The target was an AraC family transcriptional regulator from Methylocella tundrae.

Target sequence: MARNIISLPSMHFAAQFRAATGVRPHEHLVRRRIAKAQIMLETTDVPIAGLALTIGFSSQAHFTVVFKRLSGLAPLRWRQVHCLQL

Starting binder: MKKKKKSKKKRRKIIMKLLKILIKARQGAQPFFIEFLKEIIKDQVDDNDDDFFIFDFDDNGEPYPEHTRDMKFFKEMLDDLIELALEKLAQ

Predicted complex (target, then binder):
Amino acid sequence: MARNIISLPSMHFAAQFRAATGVRPHEHLVRRRIAKAQIMLETTDVPIAGLALTIGFSSQAHFTVVFKRLSGLAPLRWRQVHCLQL
Amino acid sequence: MKKKKKSKKKRRKIIMKLLKILIKARQGAQPFFIEFLKEIIKDQVDDNDDDFFIFDFDDNGEPYPEHTRDMKFFKEMLDDLIELALEKLAQ
Repeated sequence: MARNIISLPSMHFAAQFRAATGVRPHEHLVRRRIAKAQIMLETTDVPIAGLALTIGFSSQAHFTVVFKRLSGLAPLRWRQVHCLQL
Repeated sequence: MKKKKKSKKKRRKIIMKLLKILIKARQGAQPFFIEFLKEIIKDQVDDNDDDFFIFDFDDNGEPYPEHTRDMKFFKEMLDDLIELALEKLAQ
């Protein structure tokens, strides 16, 4: 039943999207998640392990690698530098 | 110059088609929605950018249960792509 989604060109969507927009869909999704994580790190005190899961990463270790690569700082360091406390 | 204008019009038509697909996927039932996202994410497996995966799938190609209990993540992913497509149309 799920394979009967004939109206969706699912096999080639990512390639067509990339060709037309210049952006890889997966890369855009990851960057959006990291941007949301930055905001949460700045505005909340949620433990980093819980934040990683909330953003949709399967592990804190993976989240930390991706976050540091995209933002330049580990998540804990990011929070220390950019914390917005009232 | 004339080639750029014709190419831009064709690209915009393709983006509008992709946007309609995204909107339909966004409004579909949960299994349809998840299956669509799997196809998008799986297409990146052939890249060297494995470090950019947000969600993991098990050996059977199913998302782990902690990711499927809250459809919020999947809907947000589609909304992110819809926003990007709309942004490119405005250019």

All structures and outcomes were computed rather than measured, with binding changes read from how a structure prediction model scored each variant's interface.

The first design made the binder edits I14->L, L18->V and I54->F. In helix 1, I14 had touched target A20 and L18 had lain against target F13, Q16 and F17, while loop residue I54 had met target L29, V30, R33 and G56. The modelled interaction got stronger, and this design became the current lead. L14 also reached target A19, V18 kept the same partners, and F54 moved to target H26. Wider coverage of the alanines or a rearranged loop may have helped.

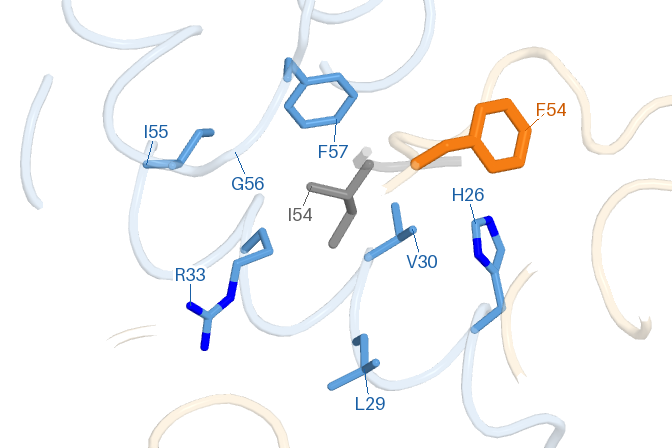
I54->F near target H26, L29, V30, R33 and G56, with the old side chain gray, the new one orange and target residues blue. These views use one predicted model apiece and draw its polar contacts as dashes; a bond that most other predictions lack is treated as absent in the text.

M77->E changed a helix 3 methionine that had rested on target L29. The design was superior by the score and took over as the current lead. E77 kept that contact and formed a salt bridge with target R33, which binder E76 gave up. The pose shifted, and binder E39 gained a hydrogen bond to the backbone of target F13. Glutamate probably suited the site because its methylenes could meet the leucine while its charge paired with the arginine.

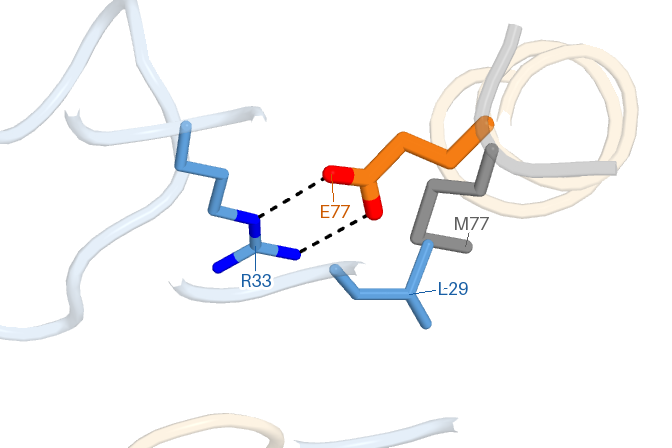
M77->E beside target L29 and R33.

The binder edits K3->P, E39->Q and R69->K came together. Only E39, in helix 2, had held the target, through M11 and the backbone of F13. The set was predicted to be tolerated, without gain, and was not kept. Q39 merely grazed target residues S10 to F13, suggesting that the hydrogen bond was dispensable.

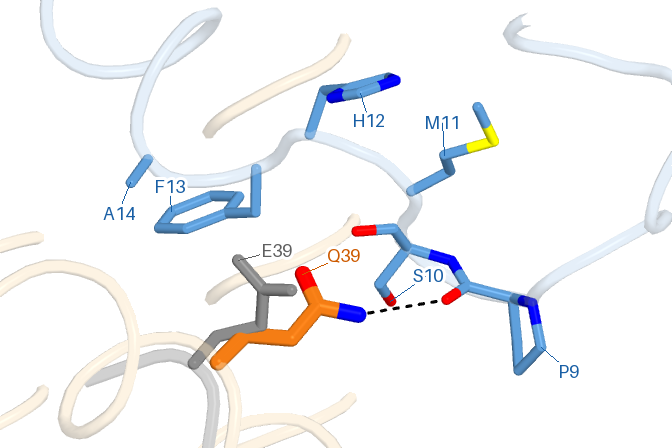
E39->Q beside the target stretch from P9 to A14.

Next came K2->S, D51->I and F52->M, all in binder loops. K2 had no regular partner, D51 had touched target H62, and F52 had lain across target H26, L29, V30 and R33, with a backbone hydrogen bond to the last. This was expected to be a much weaker binder than the current lead. The pose moved, I51 met target H26, and M52 made no lasting contact. Losing the broad aromatic face was a plausible cause, though the lost aspartate may also have mattered.

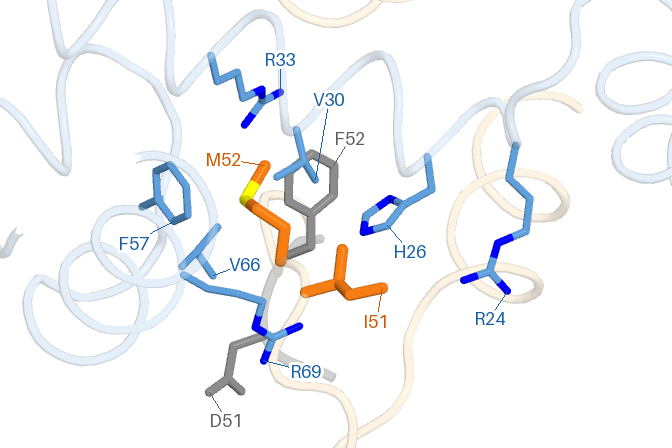
F52->M and D51->I with target residues including H26, V30, R33 and R69.

Q44->G removed a helix 2 side chain that had leaned on target H26. The modelled interaction was about unchanged, and the current lead stood. G44 only brushed the histidine, so the glutamine's contact apparently added little.

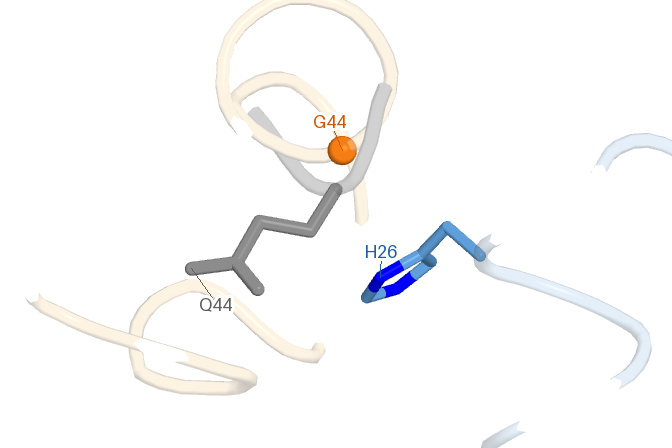
Q44->G beside target H26.

Another design combined F36->N, E39->M and E77->D. In helix 2, F36 and E39 had both engaged target M11 and F13, while E77 had met target L29 and R33. It was inferior to the current lead by the score. In a shifted pose, D77 retained both partners and the salt bridge, but neither N36 nor M39 held the target. A small polar residue at position 36 likely left the target's phenylalanine poorly covered, although that edit was not tested alone.

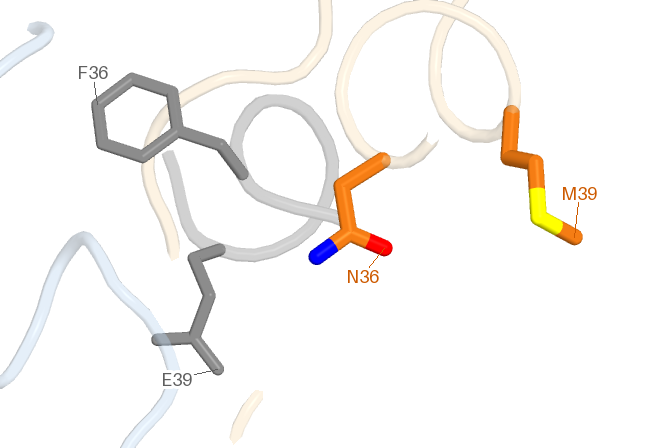
E39->M and F36->N, with the old binder laid onto the new pose and no target residue near enough to draw.

I41->Y altered a helix 2 residue that had no persistent target contact in the current lead. The edit was predicted to be damaging. Y41 reached target H26 and L29, but binder F52 lost target L29 and binder K17 lost target Q16. The bulky ring may have gained its contacts by displacing more useful ones.

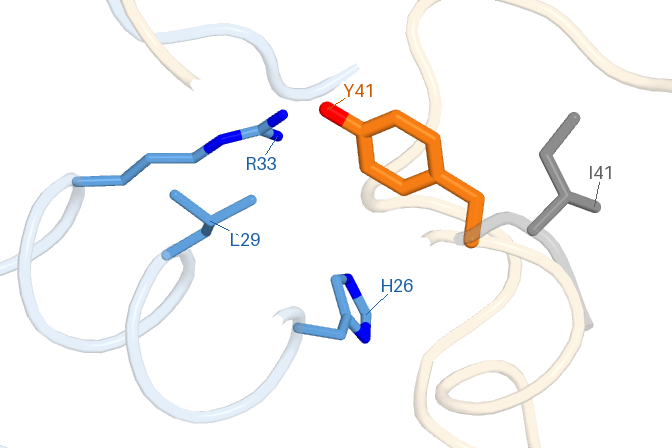
I41->Y near target H26, L29 and R33.

F53->M, E77->K and L84->W were tried jointly. Loop residue F53 had touched target L29, E77 had paired with target R33, and L84 in helix 3 had sat among target F17, T21 and H28. The modelled interaction got far weaker than the current lead's. The binder could not be placed reliably, so no new contacts could be read. A lysine facing arginine and an oversized tryptophan were both reasonable suspects.

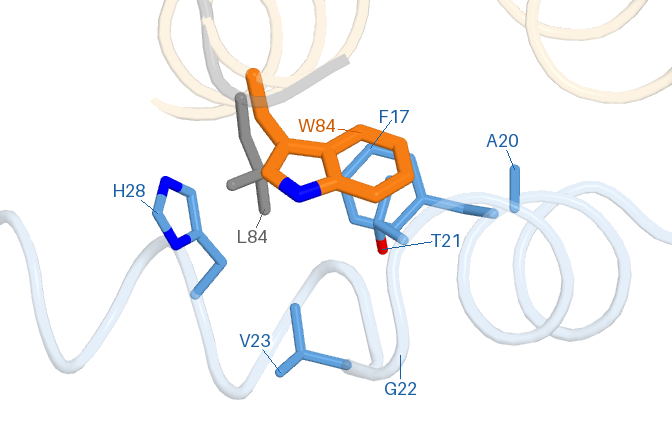
L84->W laid onto the earlier design's pose, near target F17, T21, V23 and H28.

K42->A shortened a helix 2 lysine with no regular target partner. The design was about level with the current lead by the score and was not adopted. A42 made no lasting contact either, consistent with a position outside the interface.

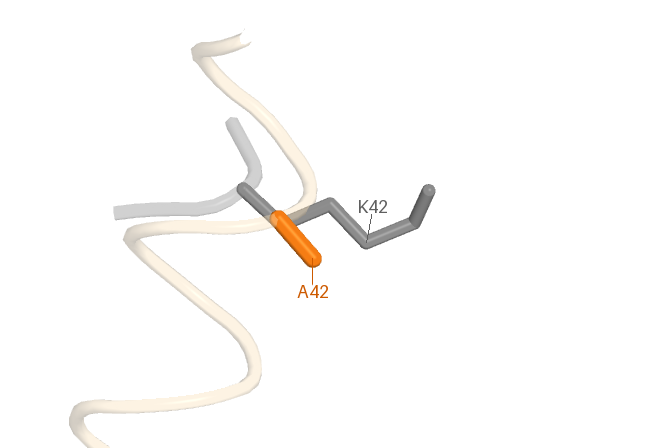
K42->A, with no target residue near enough to draw.

F74->I replaced a helix 3 ring that had only skimmed target L29. A weaker binder than the current lead was expected. I74 had no stable partner, and binder K17 and E39 lost their hydrogen bonds to the target. The faint original contact did not explain the result, but the ring may have supported the binder's own fold.

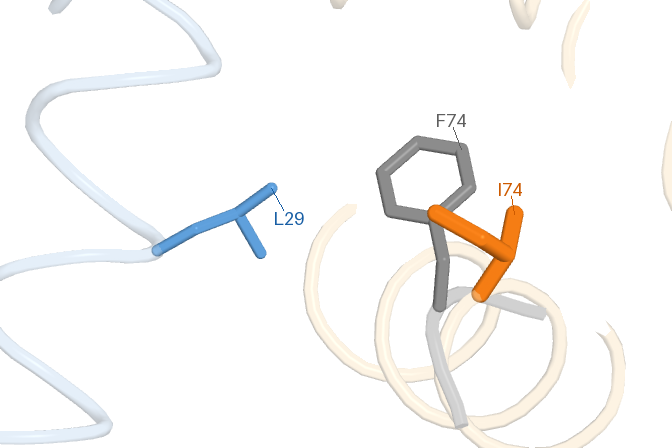
F74->I near target L29.

L84->I swapped the leucine lying against target F17, T21 and H28 for its isomer. By the score, the design was inferior to the current lead. I84 had the same neighbours, but the pose shifted, parting binder F52 from target L29 and binder F73 from target G56. Branching nearer the backbone probably fitted this helical site less well.

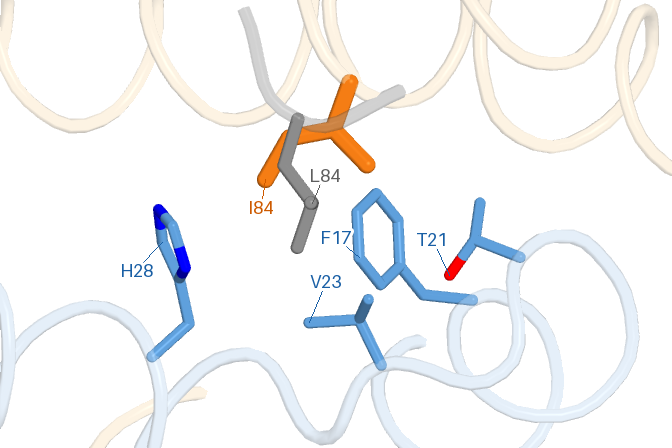
L84->I among target F17, T21, V23 and H28.

D80->R and K88->Q both fell in helix 3. D80 had formed salt bridges with target R32 and K36, and K88 had touched target T21. The pair was predicted to be damaging, and the current lead stayed. Q88 kept its contact, whereas R80 lay against target L29 and R32 with both bridges gone. Placing two positive charges close together was the likely cost.

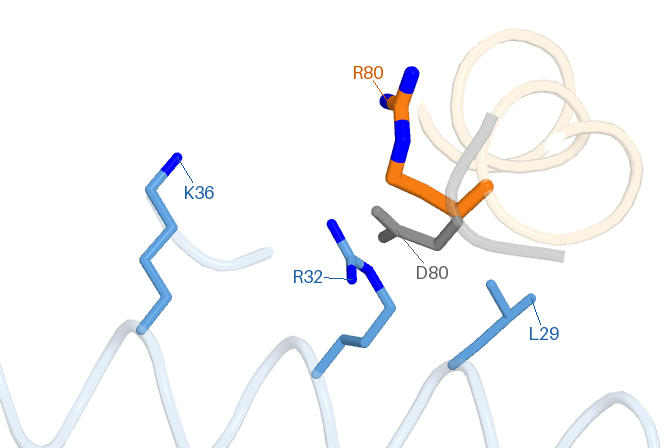
D80->R near target L29, R32 and K36.

V18->L restored the starting residue where valine had met target F13, Q16 and F17. The modelled interaction hardly changed, and the current lead kept V18. Leucine touched the same residues. Either aliphatic side chain seemed adequate, suggesting that the first design's gain owed more to position 14 or 54.

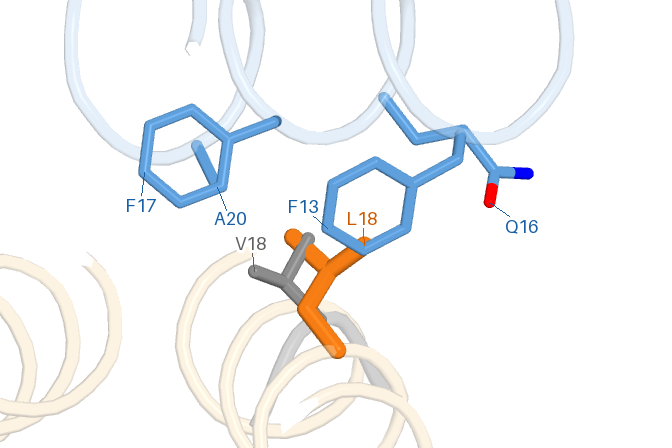
V18->L against target F13, Q16, F17 and A20.

D43->N and D80->A neutralized two binder aspartates. D43, in helix 2, had contacted target A14 and H26 and formed a salt bridge with target R24, while D80 had paired with target R32 and K36. The design was expected to bind more weakly than the current lead. As the pose shifted, N43 was left grazing target S10 and M11, and A80 simply rested on target R32. The lost charge pairs probably explained the decline, though the share of each site was unknown.

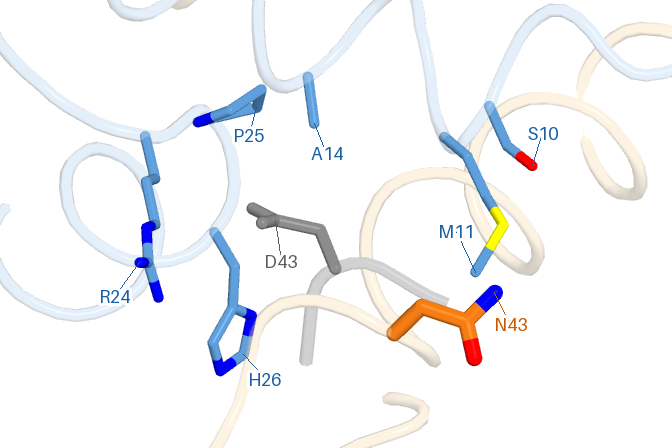
D43->N with target S10, M11, A14, R24 and H26.

E35->V was then paired with D80->R. E35, in helix 2, had lightly brushed target L8, P9 and M11, and D80 had bridged to target R32 and K36. This design was far inferior to the current lead by the score. V35 had no steady partner, and R80 again sat close to target R32. Repulsion likely contributed, but the contacts did not clearly explain why the drop exceeded that of the earlier R80 design.

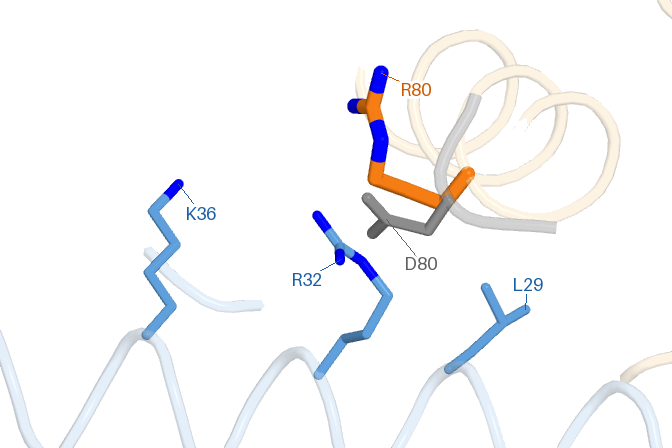
D80->R beside target L29, R32 and K36.

K3->P was also tried with F36->L. Loop residue K3 had made no lasting contact, and F36 had lain against target M11 and F13. The edits were predicted to be advantageous, and both entered the current lead. P3 stayed out of the interface, and L36 touched only target F13. Binder I40 gained target H26, and binder D51 gained target V30 and V66. Since P3 had already appeared in a neutral design, leucine was the likelier contributor, perhaps because a smaller hydrophobic side chain let the binder settle more closely.

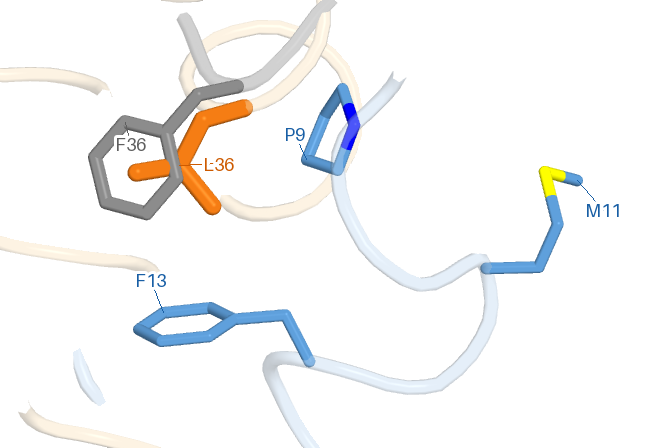
F36->L near target P9, M11 and F13.

K88->F replaced the helix 3 lysine that had touched target T21. It was predicted to be tolerated but brought no advantage over the current lead and was left out. F88 met the same threonine, suggesting that this contact depended little on side chain chemistry.

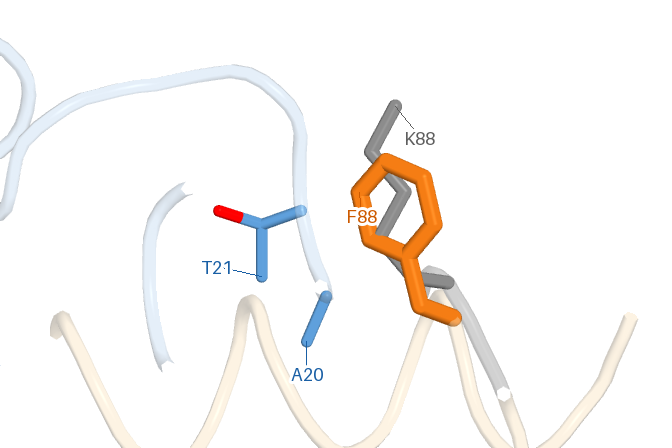
K88->F beside target A20 and T21.

The best design overall carried K3->P, I14->L, L18->V, F36->L, I54->F and M77->E. It was far superior to the starting binder by the score, and its interface was predicted with confidence.

Final binder: MKPKKKSKKKRRKLIMKVLKILIKARQGAQPFFIELLKEIIKDQVDDNDDDFFFFDFDDNGEPYPEHTRDMKFFKEELDDLIELALEKLAQ

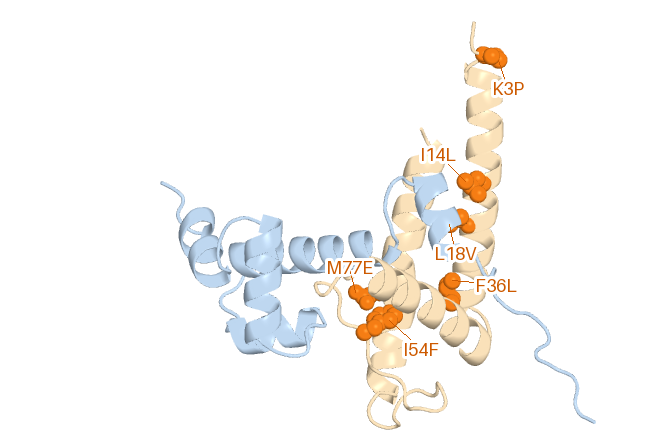
The final complex, with the target pale blue, the binder pale orange and side chains that differ from the start as orange spheres.

For this target, the predictions favored a hydrophobic face bordered by acidic residues. Binder V18, I21, L22, L36 and I40 gathered around target F13, binder L14 covered target A19 and A20, and binder L81 and L84 met target F17 and H28. Medium aliphatic side chains suited these sites: valine or leucine at 18, probably leucine at 36, and leucine over isoleucine at 84. The favored designs also kept an aromatic ring at binder position 52, across target H26, L29, V30 and R33, and phenylalanine at 74. Around this face, binder D43, E77 and D80 paired with the target's basic R24, R33 and R32/K36, respectively, and binder D51 paired with target R69.

Binder positions 42, 44 and 88 accepted the edits tried. The predictions disfavored designs that removed or reversed the acidic charges facing those basic residues, put a small polar residue at 36, gave up the rings at 52 or 74, or added a bulky ring at 41 or 84, although several of these changes were seen only alongside other edits.